# Supplementary Note: Stepwise Redesign of a Minibinder against L-Rhamnose Mutarotase

The target is L-rhamnose mutarotase from Rhizobiaceae, an enzyme that interconverts the two ring forms of the sugar L-rhamnose. The binder is an 86-residue helical minibinder. All structures and outcomes below are computed, not measured; they are plausible but untested.

Target sequence: MGSTKAFLLRIRQGKIAEYKRRHAQIWPEMVEALEQLGYRHYDIFVHEDSGCVFGHVLIDSTVTGQADHPTILRWRAYMADVLEMDGDLPVQEALEKVFALSHHV

Starting binder sequence: GEENLSPENRALLERIRRSARRIMPGVRESLAAMPDRDPEEVMEEILQALVRMAEAQSGEVLDEEGLREARRMLFEIYEEALRRRQ

Backbone model:
């Protein structure tokens, strides 16, 4: 069983189309890496007017924690010219879950 | 060595060192699950990613000697991670 989390990223000005194109062409090894890290559900939503990206994920809590995966690192570097960055990490904000309509299953 | 680097390149190297130390335990764990990947190739990919991100943030460029030092440092950190218990 796992837990859901949500987060916010910000796309650089003028880069929304590129952000979308790169995700439409996601590397197969990225999918494998996410599965290896325990991601069971991963949706990404883009709000074009603001350039905000919202991620909503389900992570299997029986898999080891958020280990840095070489493929994830390569993806992060690949995306560094389309996402707002703070140092060598994308600006990422955890979102507070304020309602859940799912029985405790 | 590091003593021959410009102040700008030494700063870049230190940023890369901190990132490498932060991520390496997880990278090692991930590599253990990928027996068909060559660790040296993976380390080179990681080096290029860390350098690219550090250069993008700083606006500075790591010269040839700086890159050589960054590579040596990254492999040292990887070897240290192999010796440590999780």
């Amino acid at each position: 069983m796992g837990s859901t989390k949500a987060f916010l990223l910000r796309i650089r000005q003028g880069k929304i189309a590129e952000y979308k194109r790169r995700h439409a062409q996601i590397w197969p090894e990225m999918v494998e890496a996410l599965e290896q890290l325990g991601y069971r559900h991963y949706d990404i939503f883009v709000h074009e007017d603001s350039g905000c990206v919202f991620g909503h994920v389900l992570i299997d809590s029986t898999v080891t924690g958020q280990a840095d995966h070489p493929t994830i690192l390569r993806w992060r570097a690949y995306m560094a010219d389309v996402l707002e960055m703070d140092g060598d990490l994308p600006v990422q904000e955890a979102l507070e879950k304020v309602f859940a309509l799912s029985h405790h299953v | 060595g590091e003593e021959n680097l410009s102040p700008e390149n030494r700063a870049l190297l230190e940023r890369i060192r901190r990132s490498a130390r932060r991520i390496m335990p997880g990278v090692r764990e991930s590599l253990a699950a990928m027996p068909d990947r060559d660790p040296e190739e993976v380390m080179e990919e990681i080096l290029q990613a860390l350098v690219r991100m550090a250069e993008a943030q700083s606006g500075e460029v790591l010269d040839e000697e700086g890159l050589r030092e960054a590579r040596r440092m990254l492999f040292e950190i990887y070897e240290e991670a192999l010796r440590r218990r999780q």

The site combines a helical stretch of the target, P70 to A80, with flanking loops that include T64, D68, H69, D81, G87 and D88. It is mixed in character: P70, L73, A77 and A80 offer nonpolar surface, D68, D81 and D88 are acidic, and R74 and R76 are basic. Two binder helices cover it. In the starting design, helix 1 contributes S19, R22, I23 and V27, with R22 forming a salt bridge to target D88. Helix 2 contributes V42, E45, I46, R52 and M53. Each step below modifies the incumbent, the best design so far.

## 1. I23H and I46V

This step swaps I23H on helix 1 and I46V on helix 2, and the pair is predicted to be beneficial. Binder I23 packs on target D68 and L73; H23 keeps both contacts and adds H-bonds to D68 and D88. I46 packs on P70 and L73, while the shorter V46 keeps only P70, with neighboring A49 now reaching L73. A likely reason is that histidine offers polar atoms to an acidic patch that isoleucine cannot satisfy. Both swaps enter the incumbent.

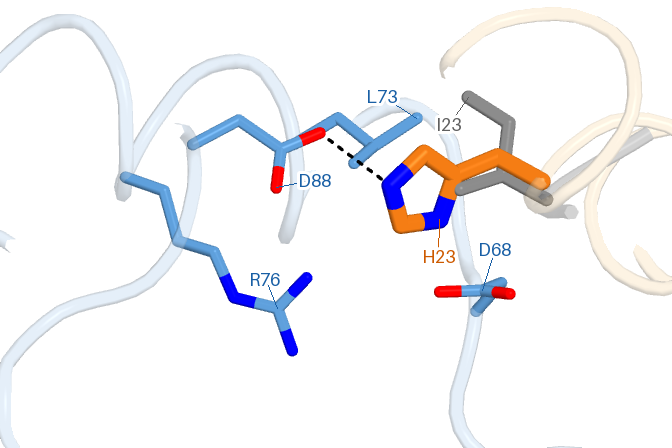
Close-up of I23H, with the old side chain in gray, the new one in orange and target residues D68, L73, R76 and D88 in blue. Dashes in these pictures mark polar contacts in a single prediction; the description keeps to bonds found in a majority of the models.

## 2. H23Y and Q57L

Here H23Y is combined with Q57L, near the end of helix 2, and predicted binding is weaker. Y23 still packs on D68 and L73, and it gains H-bonds to R76 and to the backbone of D88, but the histidine's H-bonds to the D68 and D88 side chains are gone. Q57 packs on G87; L57 shifts to M85 and D88. The lost polar contact with D68 may outweigh what tyrosine gains, though the leucine could share the blame. The incumbent stands.

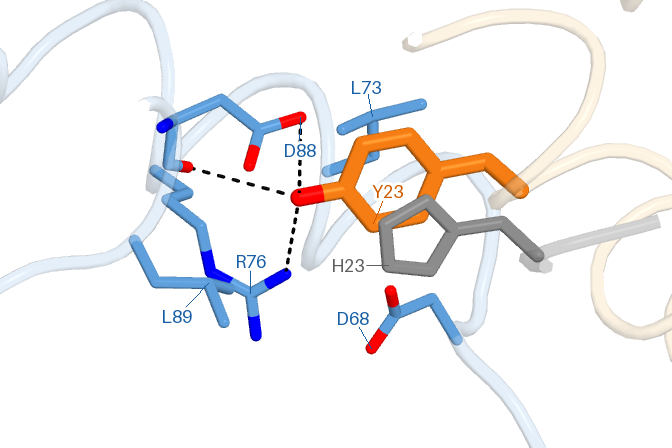
Close-up of H23Y beside target residues D68, L73, R76, D88 and L89.

## 3. E45R and A49R

Two arginines go onto helix 2, E45R and A49R, and the predicted effect is strongly negative. In the incumbent, E45 packs on R74 and the small A49 sits against L73. The model finds no reliable placement for the variant, so its new contacts cannot be read. One plausible cause is charge: both arginines would arrive close to the target's own R74. Neither swap is kept.

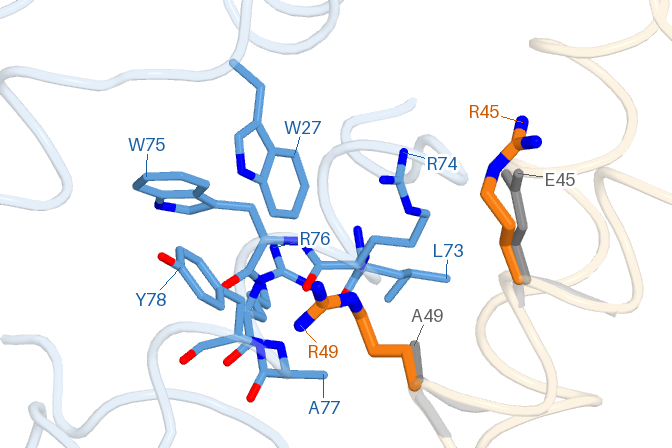
E45R and A49R, with the variant laid onto the earlier design's pose, near target residues W27, L73, R74, W75, R76, A77 and Y78.

## 4. M34I and Q57T

With M34I in the loop after helix 1 and Q57T on helix 2, predicted affinity is lower. M34 packs on both H69 and P70, whereas I34 touches only H69. At the other site, Q57 packs on G87 and T57 on M85 instead. Both replacements are shorter than the originals, which may explain the reduced reach, but the step cannot say which matters more. The incumbent is unchanged.

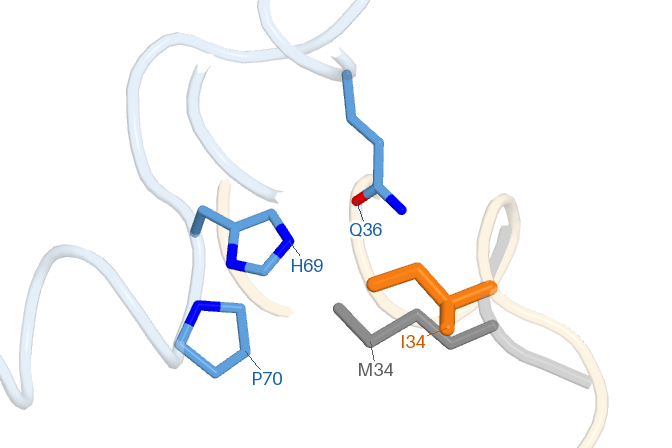
Close-up of M34I beside target residues Q36, H69 and P70.

## 5. S19D and S30A

This step places S19D near the start of helix 1 and S30A near its end; together they are predicted to be deleterious. S19 makes an H-bond to target D88, while D19 puts a second negative charge close to that same residue. S30 H-bonds to the backbone of D68 and packs on H69. A30 cannot make that H-bond, although it packs on H69 and P70. Repulsion between D19 and D88 is a reasonable suspect, with the lost H-bond at 30 another. Both serines remain.

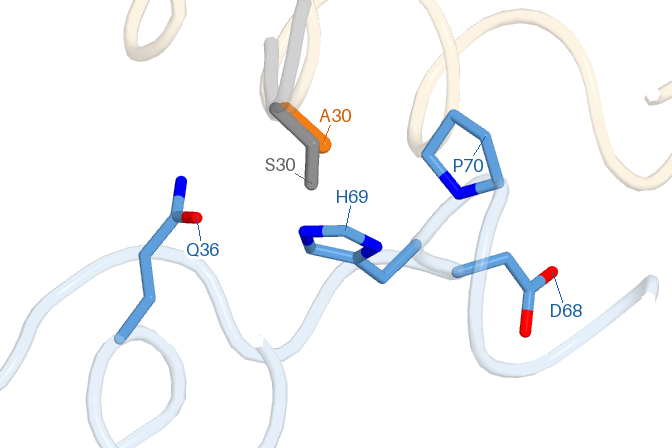
Close-up of S30A beside target residues Q36, D68, H69 and P70.

## 6. R52E and A56V

Helix 2 receives R52E and A56V, and predicted binding is stronger. R52 packs on A77; E52 makes only marginal contact there. A56 has no steady target contact, but V56 packs on A80 and D81, and nearby M53 extends to A80 and M85. The gains come despite lost contacts to D68 and H69 from S30 and M34. Valine's added nonpolar bulk next to A80 probably helps, while the role of E52 is unclear. Both swaps join the incumbent.

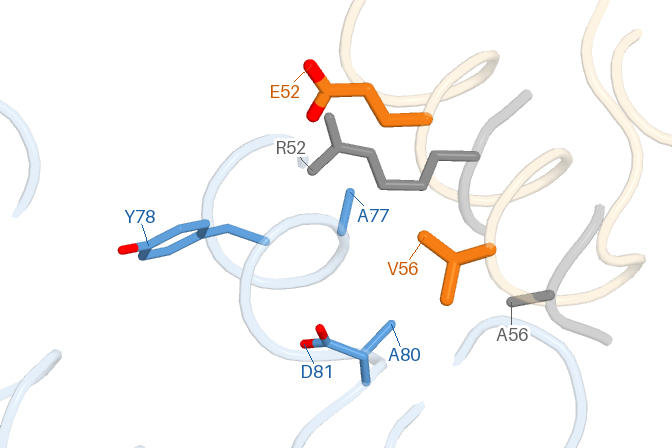
Close-up of R52E and A56V beside target residues A77, Y78, A80 and D81.

## 7. E29L and E52D

After E29L on helix 1 and E52D on helix 2, the predicted effect is negative. E29 packs on target T64 and Q66, and L29 has no steady contact with the target. Position 52 hardly changes, since glutamate and aspartate alike only graze A77. S30 and M34 regain packing on H69, yet the design still falls behind. Leucine's inability to engage the polar T64 and Q66 may be the cost. The incumbent keeps both glutamates.

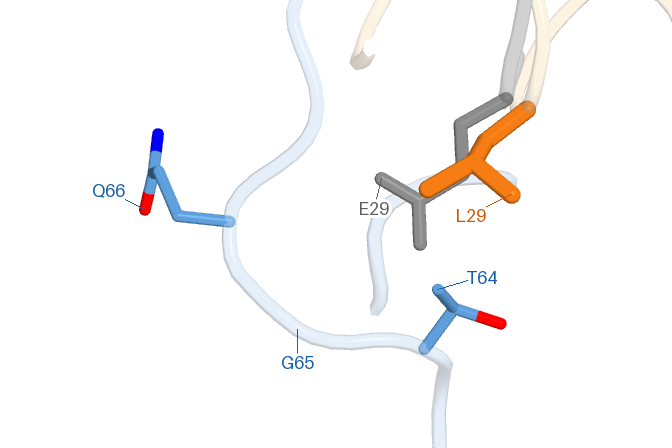
Close-up of E29L beside target residues T64, G65 and Q66.

## 8. G26V and E29A

G26V and E29A, both on helix 1, are predicted to be strongly deleterious as a pair. G26 lies beside D68 with only slight contact, and E29 packs on T64 and Q66. The variant's pose is too uncertain to show what replaces these contacts. Valine's extra bulk where glycine sits close to the target may be hard to accommodate, but E29A could contribute too. Neither is carried forward.

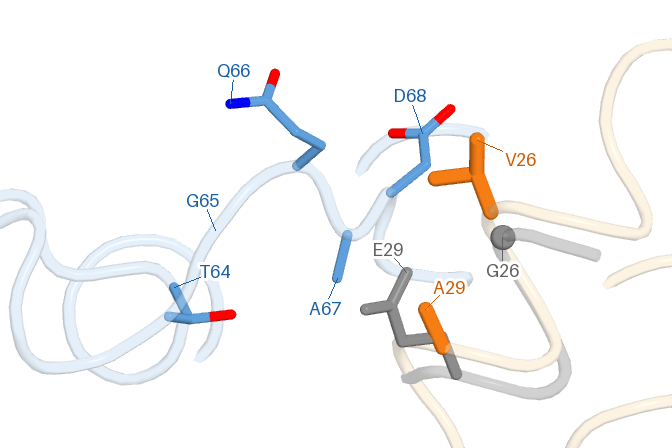
Close-up of G26V and E29A beside target residues T64, G65, Q66, A67 and D68.

## 9. E29A and E45M

E29A returns, now with E45M on helix 2, and predicted affinity is lower. A29 makes only slight contact with G65, in place of the glutamate's packing on T64 and Q66. M45, by contrast, packs on P70 and R74, which E45 merely grazes. Better packing at 45 therefore does not rescue the pair; the short alanine's lost reach is the likelier cost. The incumbent holds.

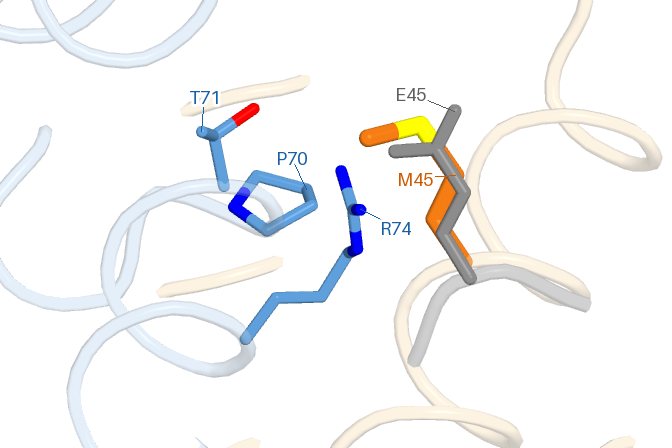
Close-up of E45M beside target residues P70, T71 and R74.

## 10. R22K and H23M

Two neighbors on helix 1 change, R22K and H23M, and predicted binding is much weaker. R22 forms a salt bridge with D88, but K22 has no steady target contact despite keeping the positive charge. H23 H-bonds to D68 and packs on D68 and L73; M23 retains the packing alone. The step thus removes two polar links to acidic target residues, a probable reason for the large drop. R22 and H23 stay.

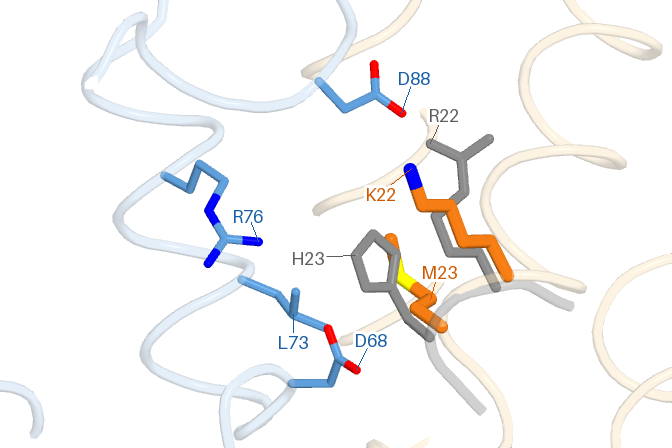
Close-up of R22K and H23M beside target residues D68, L73, R76 and D88.

## 11. S19E and E29W

The swaps S19E and E29W, both on helix 1, have a strongly negative predicted effect. S19 H-bonds to D88, and E29 packs on T64 and Q66. No trustworthy pose emerges for the variant, so the contacts do not settle the cause. A negative charge at 19 would again face acidic D88, and tryptophan is far bulkier than glutamate; either could hurt. The incumbent remains.

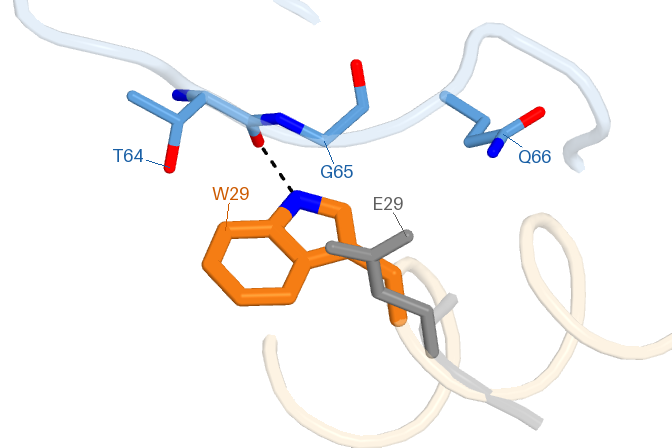
Close-up of E29W beside target residues T64, G65 and Q66.

## 12. A49L and V56I

Helix 2 takes two larger nonpolar side chains, A49L and V56I, and predicted affinity is much lower. A49 packs on L73 and R74, and V56 on A80 and D81. The model does not settle on a dependable pose with the new residues. Since both swaps add bulk to positions already in contact, crowding is a fair inference, though the step does not separate them. A49 and V56 are retained.

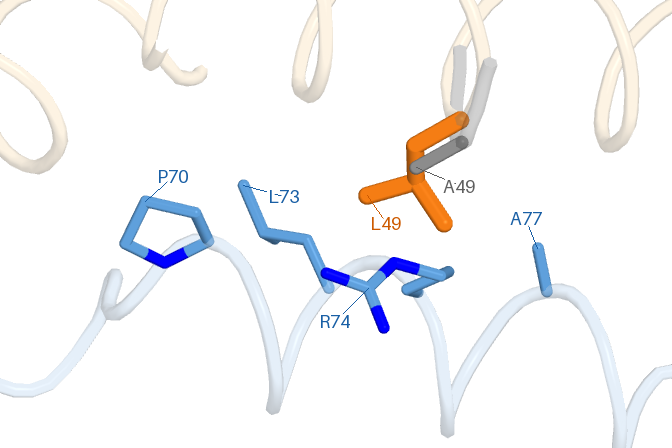
Close-up of A49L beside target residues P70, L73, R74 and A77.

## 13. A49K and M53I

A49K is paired with M53I, also on helix 2, and the result is predicted to be strongly deleterious. A49 sits against L73 and R74, while M53 packs on R76, A77, A80, M85 and D88, the broadest set of contacts in the incumbent. The variant's pose is again unreliable. Lysine would bring positive charge near R74, and isoleucine is shorter than methionine, so both are suspects. Nothing is carried forward.

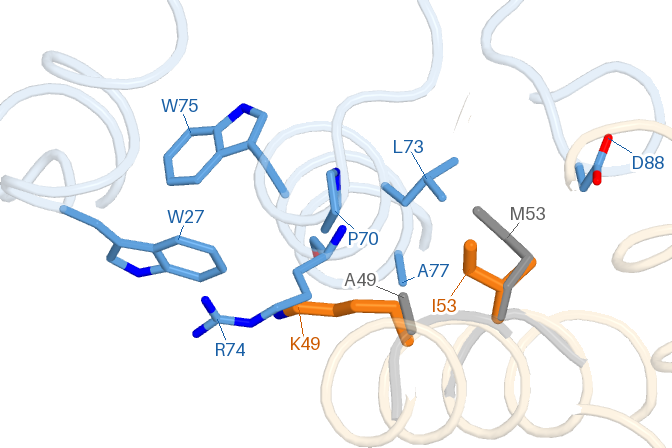
A49K and M53I, with the variant laid onto the earlier design's pose, near target residues W27, P70, L73, R74, W75, A77 and D88.

## 14. R28L and S30V

With R28L and S30V on helix 1, the predicted effect is positive. Position 28 has no steady target contact before or after. S30 only grazes D68, H69 and P70, whereas V30 packs on H69, even as M34 gives up P70. Nonpolar packing at 30 is the visible gain, but any contribution from L28 is not explained by contacts. Both swaps enter the incumbent.

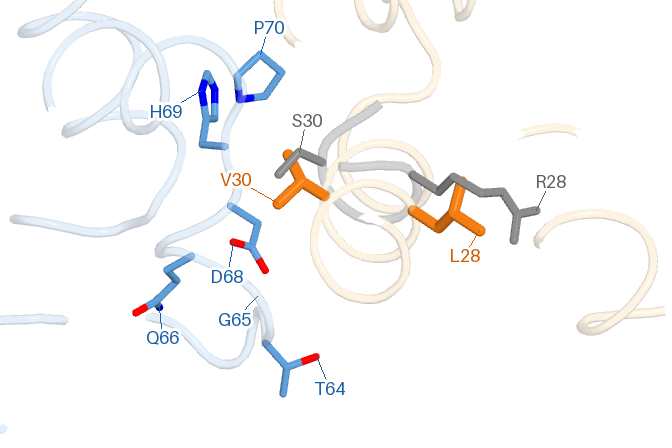
Close-up of R28L and S30V beside target residues T64, G65, Q66, D68, H69 and P70.

## 15. G26R and E29A

G26R and E29A together are predicted to be deleterious, even though R26 gains much on paper: packing on A67 and D68 and a salt bridge with D68. It also lies close to the like-charged R76. A29 loses the glutamate's H-bond to T64, V46 no longer packs on P70, and V56 leaves A80. The new salt bridge apparently does not repay these losses. G26 and E29 stay.

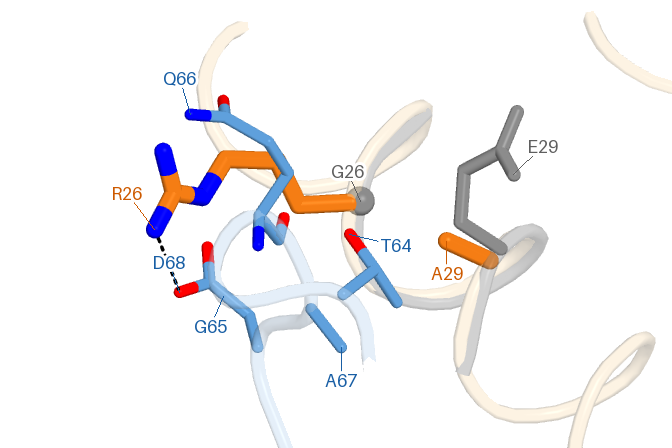
Close-up of G26R and E29A beside target residues T64, G65, Q66, A67 and D68.

## 16. G26R and V30S

G26R is tried again, this time with V30S, and predicted binding is weaker. R26 once more forms a salt bridge with D68 and packs on A67 and D68. S30 exchanges valine's packing on H69 for an H-bond to the H69 backbone, and V56 again loses A80. Reduced nonpolar packing may explain the decline, though the two swaps are not separated. The incumbent from step 14 is therefore the overall best.

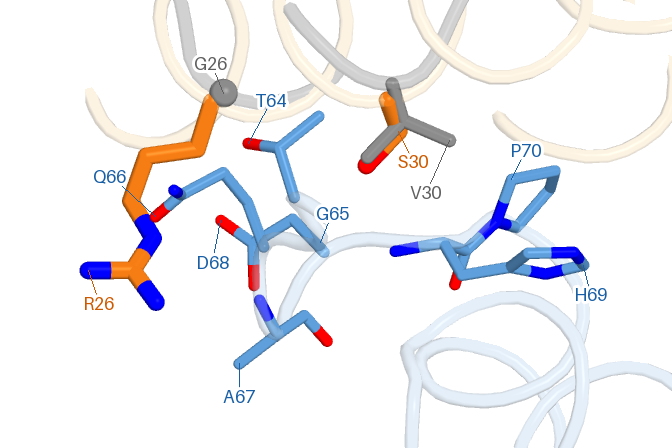
Close-up of G26R and V30S beside target residues T64, G65, Q66, A67, D68, H69 and P70.

## Final design

The final design carries I23H, R28L, S30V, I46V, R52E and A56V, and its predicted binding is far stronger than that of the start.

Final binder sequence: GEENLSPENRALLERIRRSARRHMPGVLEVLAAMPDRDPEEVMEEVLQALVEMAEVQSGEVLDEEGLREARRMLFEIYEEALRRRQ

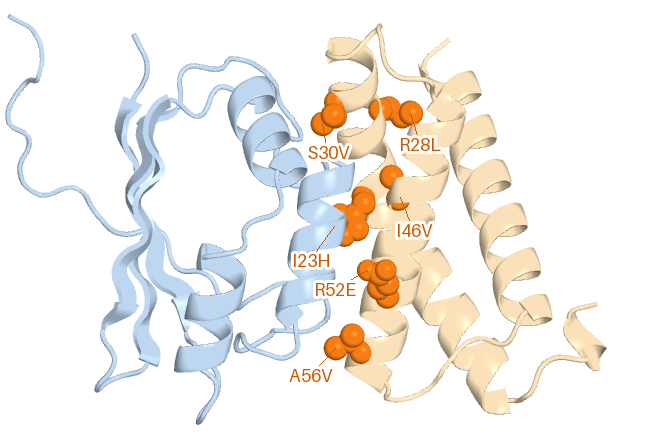
The whole final complex, with the target in pale blue, the binder in pale orange and the side chains that differ from the start as orange spheres.

## What this target wants from a binder

The predictions favor a polar helix 1 edge facing the target's acidic residues. Arginine at 22 pairs with D88, and histidine at 23 bonds to D68 while packing on L73; isoleucine, tyrosine and methionine at 23 all belong to weaker designs. Position 19 favors serine over acidic residues, which would sit near D88. Glutamate at 29 reaches T64, and every step replacing it fares worse, always alongside another swap.

Helix 2 favors fitted nonpolar contact: valine at 46 against P70 and L73, methionine at 53 across A77 and A80, and valine at 56 on A80. Alanine at 49 seems best left small, since arginine, leucine and lysine there all accompany large predicted losses. At 57, glutamine is favored over leucine or threonine, and in the final design it bonds to the G87 backbone.

Glycine at 26 also appears worth keeping, because neither valine nor arginine helps, even when arginine gains a salt bridge. Valine at 30 is supported by its packing on H69. Most of these swaps were made in pairs, so the lessons for single positions remain tentative. The broad pattern is to match the acidic loops with basic or neutral polar groups, to cover the P70 to A80 helix with modest nonpolar side chains, and to avoid added bulk or positive charge beside R74.